# Mutating a minibinder against a translation elongation factor-like protein

The starting design is a helical minibinder of 93 residues, modelled against the strands and loops of a translation elongation factor-like protein from a Marinimicrobia bacterium. All structures and binding effects described here come from prediction rather than measurement.

Target, possibly one domain of the protein: MKEEEIGYVSNFMGNISVVIIEMTSGTLETGDTVHFKGRTTDFSETVSSMQIDHESVDKVKKNDSLGLKVKNKVRKRDKVYKVVD

Starting binder: GMSARERELERQLERLKAEAGKVAEKLKAESKDPKLRAVIEELQELGAEVRSFAMLVSFLVTVMFLVGPYLPPELRERYKKVREEEKRYKAEQ

Structure prediction before any mutation:
């Protein structure tokens, strides 16, 4: 399984399970699998929806800030990888 | 340090944060939805922790994601303009 680092977690709203991701490299599309990794974080999740500025988008790129819901807790500065292959 | 351009962007975002804060107080006071009130309270706590330009940007992105539809359209348009300028600035670095 190969992964590309694409960004990091800038905020997590635990009560509603929303993560804000800052894209630093590459692209991310709905249907891709992301892997969250940090000191206490290690899980993967398929991207079902993404938003930029409260609007649904299908693809994001470097320097975009996106929001999405996750099923597990993440922490600020956790790294975000896109699974490729 | 921050450049003069980055400081100007920060000033504009701080003004937006203050205006969004006033709207958030009204929403919290008027809302009958306890889930909305809880989201606003968590945002207010997050906003109180902002200490840097990067945290300010991340905070406002979070605000727009969660409560953007409740904000005045002109506030959202000003946010979009400042964010586009900030993205161009980052692309030039």

Helix 2 of the binder lies along target N11 and M13 to I16. Helix 3 covers the hydrophobic target residues M13, V18 and I20, while helix 4 makes polar contacts with target D53, E55 and S65. Residues belong to the binder unless marked as the target's. Each variant is made from, and compared with, the best design so far, called the working design.

## V61M and R83N

Problem: Are V61M and R83N together favourable for binding?

Solution: No, they are predicted to be unfavourable. V61 rests against target S65 and R83 hydrogen-bonds to it, whereas the variant has no reliable placement. Methionine may crowd the site, or asparagine may fall short of it.

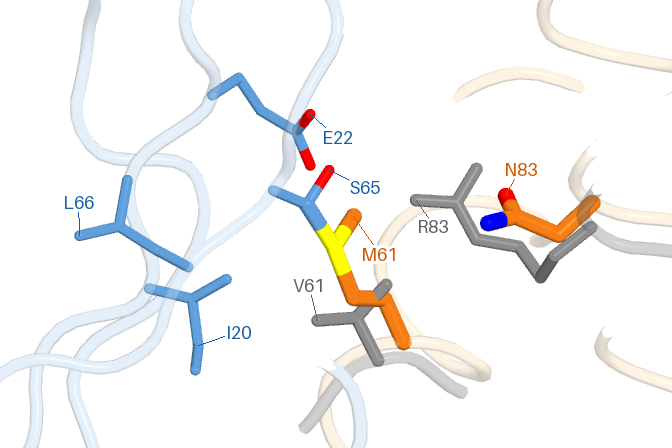
V61M and R83N near target I20, E22 and S65, with old side chains gray, new ones orange and target residues blue. The close-ups each come from a single predicted structure, whose polar contacts are dashed; the description keeps to bonds found in a majority of the models.

## L46F and Y79K

Problem: Would the L46F, Y79K variant bind more weakly than the working design, or more strongly?

Solution: More weakly, by prediction. L46 touches target N11, and Y79 lies against target D53 and hydrogen-bonds to it. The variant's position is uncertain, and neither mutation can be blamed separately.

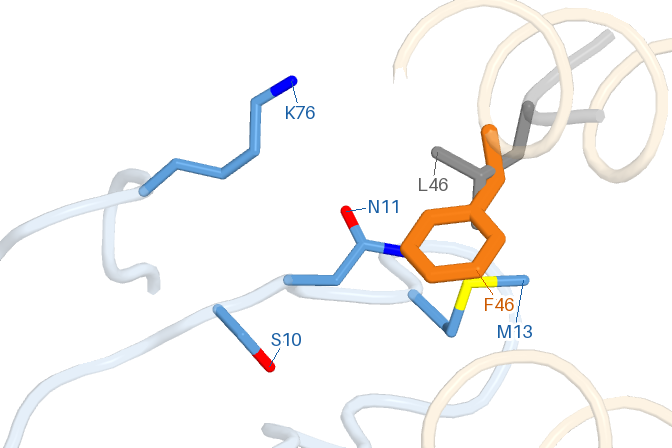
L46F beside target S10, N11, M13 and K76.

## F65L

Problem: Does F65L enhance binding?

Solution: Yes, it enhances predicted binding and is carried forward. On helix 3, leucine keeps the ring's contacts with target I20, Q51 and G67, and the backbone hydrogen bond to target H54 survives. Contact with target V18 goes, as does the bond from S58 to target S10. A smaller hydrophobic side chain may simply fit more comfortably.

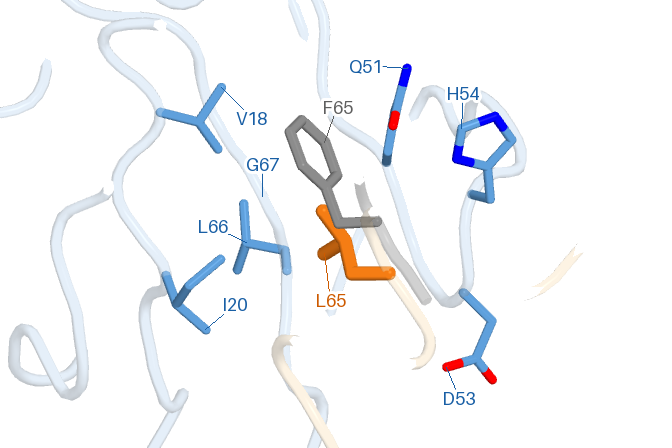
F65L among target V18, I20, Q51, H54 and G67.

## S58A

Problem: Say we introduce S58A. Gain, loss or no real change?

Solution: A large predicted loss. S58 on helix 3 hydrogen-bonds to target N11 through its backbone, and the variant cannot be placed with confidence. Alanine has the same backbone, so that contact does not explain the result.

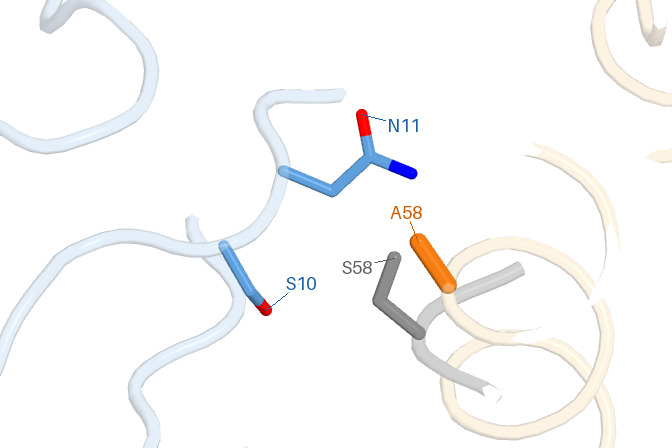
S58A beside target S10 and N11.

## A29R

Problem: Does A29R weaken binding?

Solution: No, predicted binding looks unaffected, and the working design stays as it is. Neither side chain at this helix 1 position makes lasting contact with the target.

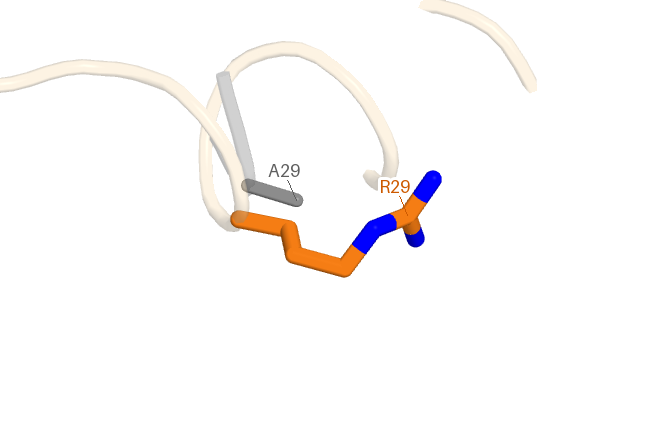
A29R, with no target residue close enough to draw.

## F59Y and K87R

Problem: Could you say whether F59Y with K87R is a favourable change?

Solution: It is computed to be unfavourable. Before and after, position 59 only grazes target N11 and position 87 only grazes target N63. These contacts leave the decline unexplained.

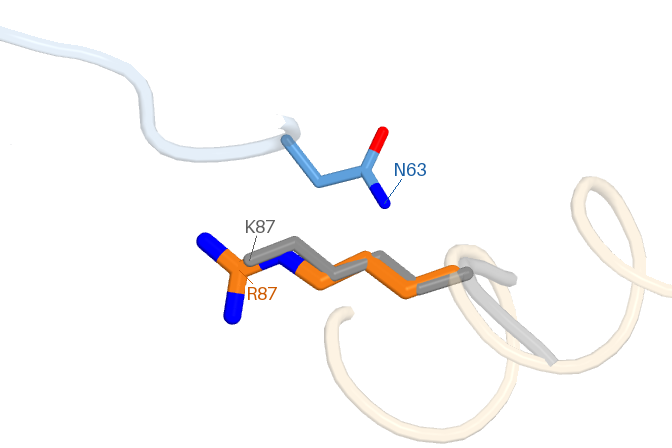
K87R beside target N63.

## L65R

Problem: Would L65R make binding weaker or stronger?

Solution: Far weaker, the prediction says. L65 sits against target I20, Q51 and G67, while the arginine variant finds no dependable pose. A long, charged side chain probably suits this partly hydrophobic patch poorly.

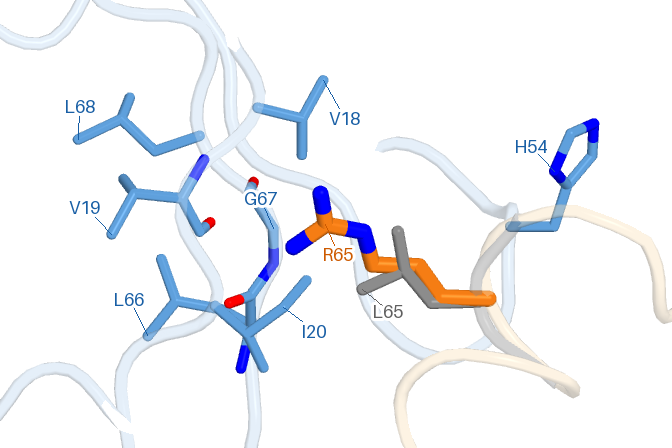
L65R overlaid on the earlier pose, near target V18, I20, H54 and G67.

## M64R and L65F

Problem: Does combining M64R and L65F enhance binding?

Solution: No, it sharply reduces predicted binding. M64 brushes target D53 and H54, next to the L65 patch, and the variant's placement is unresolved. Restoring phenylalanine undoes an earlier gain, and arginine may add a cost of its own.

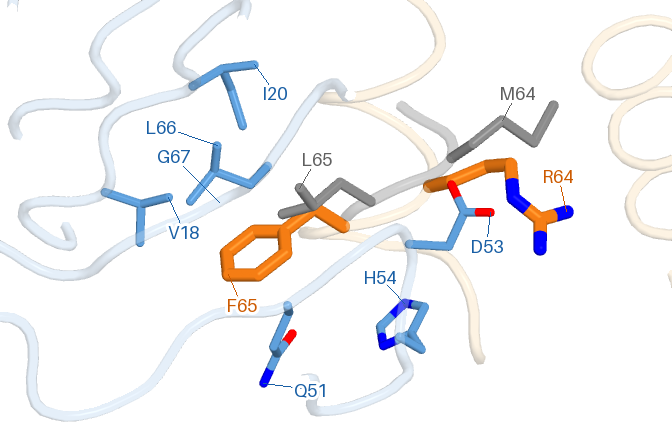
M64R and L65F near target I20, Q51, D53 and H54.

## E42W, L46S, V61K and M64N

Problem: Suppose we make E42W, L46S, V61K and M64N. Gain, loss or little change?

Solution: A large computed loss. E42 on helix 2 hydrogen-bonds to target N15 and the backbone of target G14, an arrangement tryptophan is unlikely to copy. Packing against target N11 and S65 is also at stake, but with no trustworthy pose for the combination, the cause stays open.

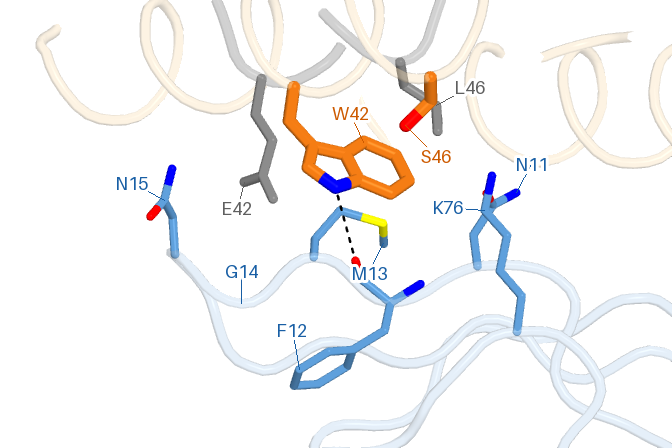
E42W and L46S near target N11, M13, G14 and N15.

## V39W and L46E

Problem: Do V39W and L46E weaken binding?

Solution: Yes, predicted binding falls steeply. On helix 2, W39 presses against target I16, which valine only skims in the working design. E46 trades leucine's contact with target N11 for a salt bridge to target K76, and S58 loses its backbone bond to target N11. The new contacts may not repay those losses.

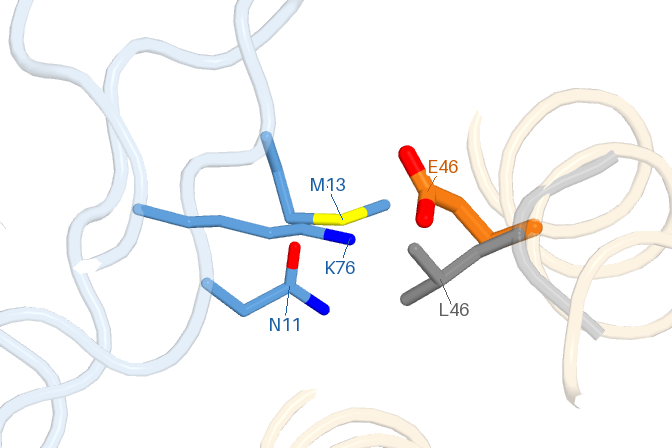
L46E with target N11, M13 and K76.

## V39K, L43Y, L65R and P69K

Problem: Is the set V39K, L43Y, L65R and P69K favourable?

Solution: No, it is predicted to be highly unfavourable. L43, L65 and P69 offer nonpolar surfaces to target M13, I20 and H54 respectively, and the more polar variant has no convincing placement. L65R is damaging alone and could account for much of this.

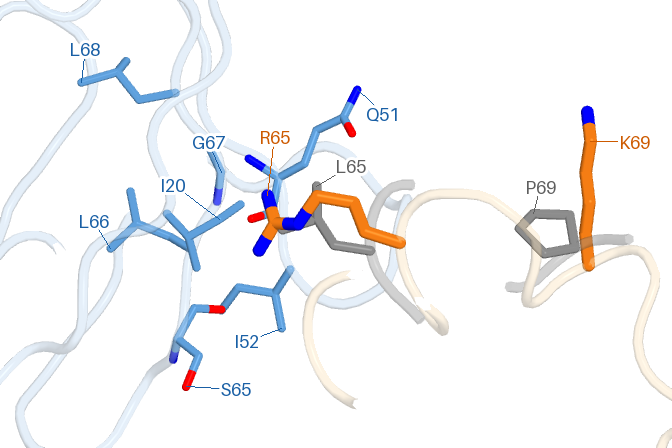
L65R and P69K overlaid on the earlier pose, near target I20, Q51 and G67.

## E10A and L66P

Problem: Would the E10A, L66P variant bind more weakly or more strongly?

Solution: More strongly, by prediction, and both mutations join the working design. Position 10 on helix 1 has no stable target contact either way. Proline gives up L66's packing against target M13 and I16, L65 loses its contacts with target H54 and G67, and T62 gains packing against target N11. Proline may reshape this end of helix 3, though neither mutation is tested alone.

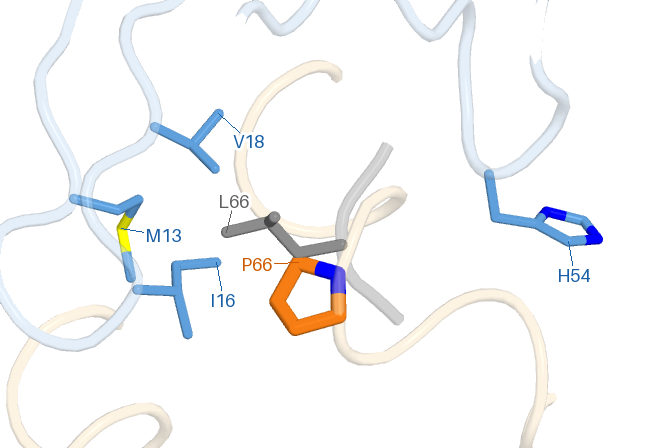
L66P near target M13, I16, V18 and H54.

## A29R, F53L, S58A and V61A

Problem: Do A29R, F53L, S58A and V61A together enhance binding?

Solution: Yes, modelled binding improves, and all four are kept. Positions 29 and 53 stay out of steady contact. A58 loses the backbone bond to target N11, A61 only brushes target S65, and T62's packing against target N11 goes. However, M64 now meets target D53, and R83 bonds to the backbone of target N63. Smaller side chains may let the helices settle differently. Since S58A alone fares badly, its effect appears to depend on context.

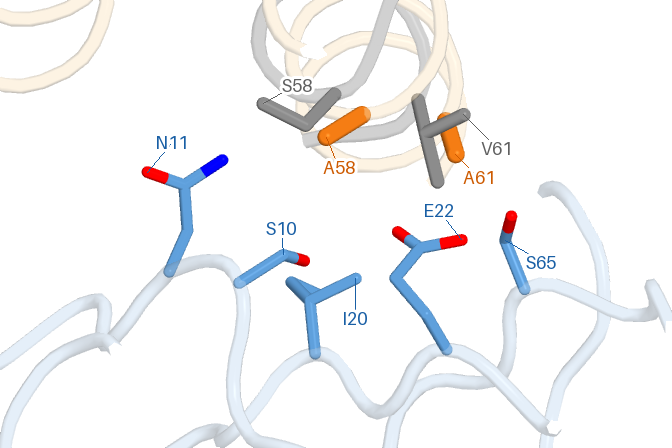
S58A and V61A near target S10, N11, E22 and S65.

## E42L and L65V

Problem: Say we build in E42L and L65V. Gain, loss or no real change?

Solution: A heavy predicted loss. Leucine cannot make E42's side-chain hydrogen bonds to target G14 and N15, and valine may not reach target Q51 and D53 as L65 now does. Either could matter, as the variant's pose is uncertain.

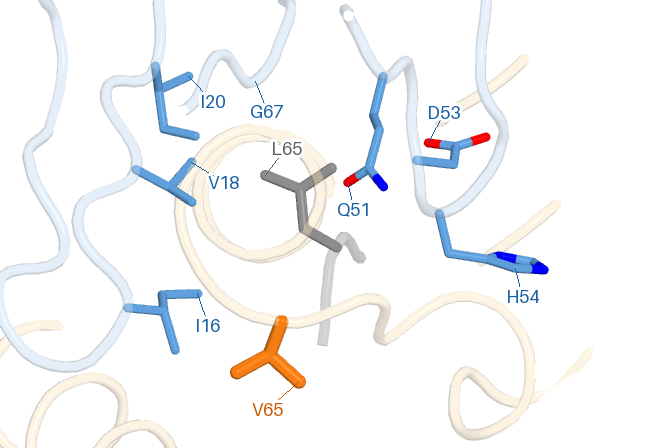
L65V overlaid on the earlier pose, near target I20, Q51 and D53.

## A58D and L65F

Problem: Does A58D with L65F weaken binding?

Solution: Yes, greatly, according to the prediction. No reliable pose emerges. A58 lies by target E22, which might repel aspartate, and phenylalanine may crowd leucine's place against target Q51 and D53.

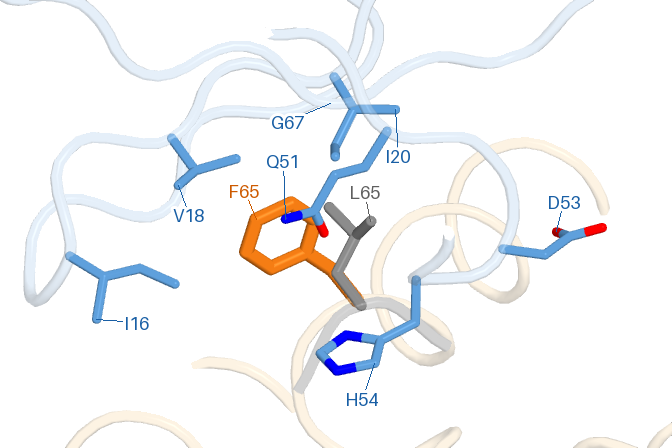
L65F among target I20, Q51, D53 and H54.

## A61L

Problem: Could you say whether A61L is favourable?

Solution: It is computed to be very unfavourable. A61 lightly touches target S65, and the leucine variant cannot be placed reliably. Helix 3 may now sit too close to accept a larger side chain.

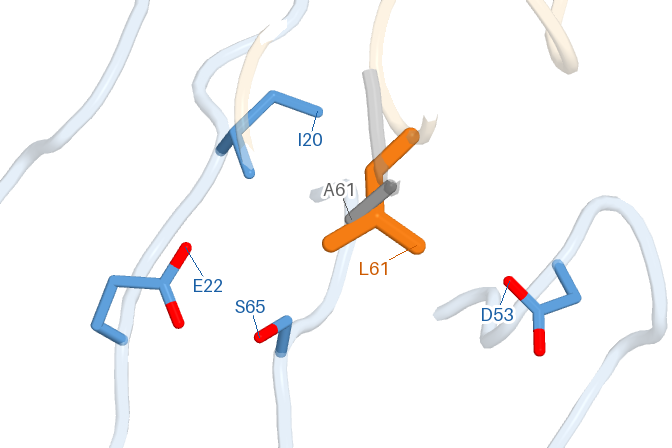
A61L near target I20, E22, D53 and S65.

## Y79R

Problem: Would Y79R give weaker or stronger binding?

Solution: Much weaker binding is expected. Y79 on helix 4 now only grazes target D53, and although arginine could pair with that acid, the variant has no settled pose. So faint a contact does not explain so large a drop.

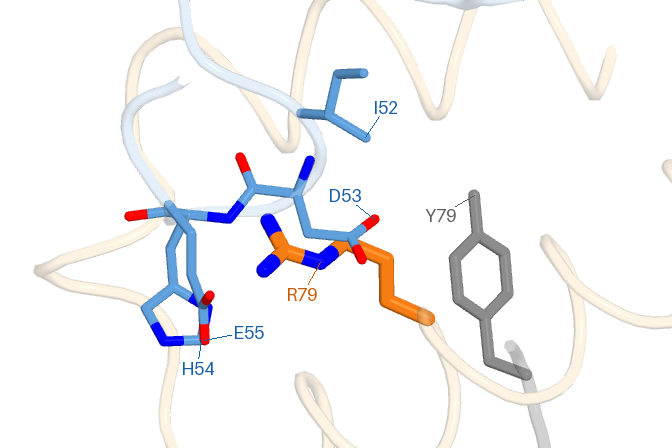
Y79R overlaid on the earlier pose, near target D53, H54 and E55.

## A61E and M64G

Problem: Does the A61E, M64G variant enhance binding?

Solution: No, it greatly reduces predicted binding. Glutamate adds bulk and charge by target S65, while glycine removes the side chain resting on target D53. Both are plausible costs, but the variant's placement is too doubtful to show them.

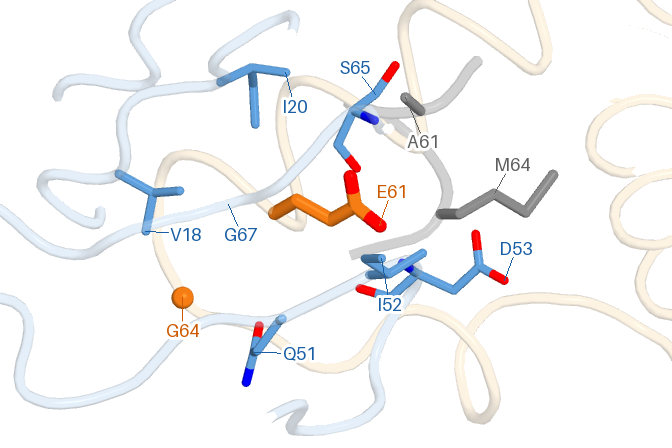
A61E and M64G overlaid on the earlier pose, near target I20, D53 and S65.

## A61G

Problem: Suppose we make A61G. Gain, loss or no real change?

Solution: A large predicted loss. Alanine's light contact with target S65 gives way to an uncertain pose. Crowding cannot be the reason here; glycine may loosen helix 3 or remove a useful methyl group.

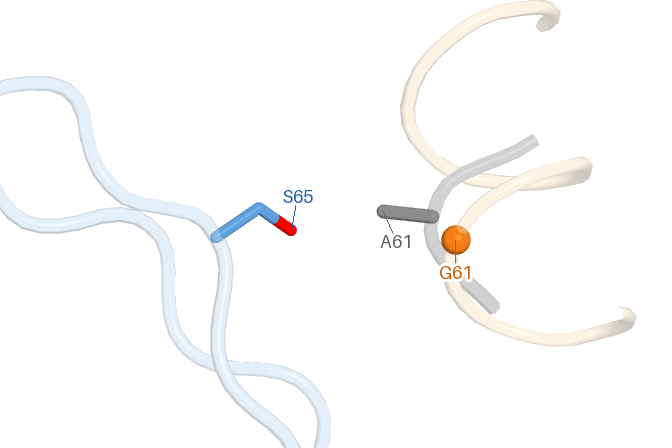
A61G beside target S65.

## What this target wants from a binder

The best design overall carries E10A, A29R, F53L, S58A, V61A, F65L and L66P. It is predicted to bind far better than the start, with a confidently modelled interface.

Final binder: GMSARERELARQLERLKAEAGKVAEKLKRESKDPKLRAVIEELQELGAEVRSLAMLVAFLATVMLPVGPYLPPELRERYKKVREEEKRYKAEQ

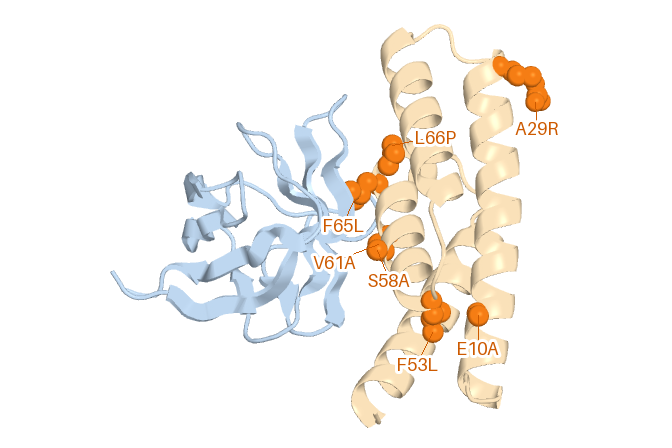
The final complex, with the target pale blue, the binder pale orange and side chains that differ from the start as orange spheres.

The predictions favour a nonpolar centre with polar edges. On helix 2, E42 hydrogen-bonds to the target's G14 and N15, while L43 and L46 cover target M13 and N11. On helix 3, T62 bonds to target N11 and rests against target M13 and I20, and M64, L65 and P69 cover target Q51, D53 and H54. On helix 4, the long, basic R83, K87 and K90 engage target N63 to S65, including a salt bridge from K87 to target D64.

Leucine is the favoured residue among those tried at 65, and alanine at 61 in the final setting. The predictions discourage arginine at 65 or 79, and leucine or glycine at 61. Replacing E42, L46 or M64 also fares poorly, though only combinations test this. A58 and P66 are favoured only alongside other mutations, so neither should be assumed to help alone.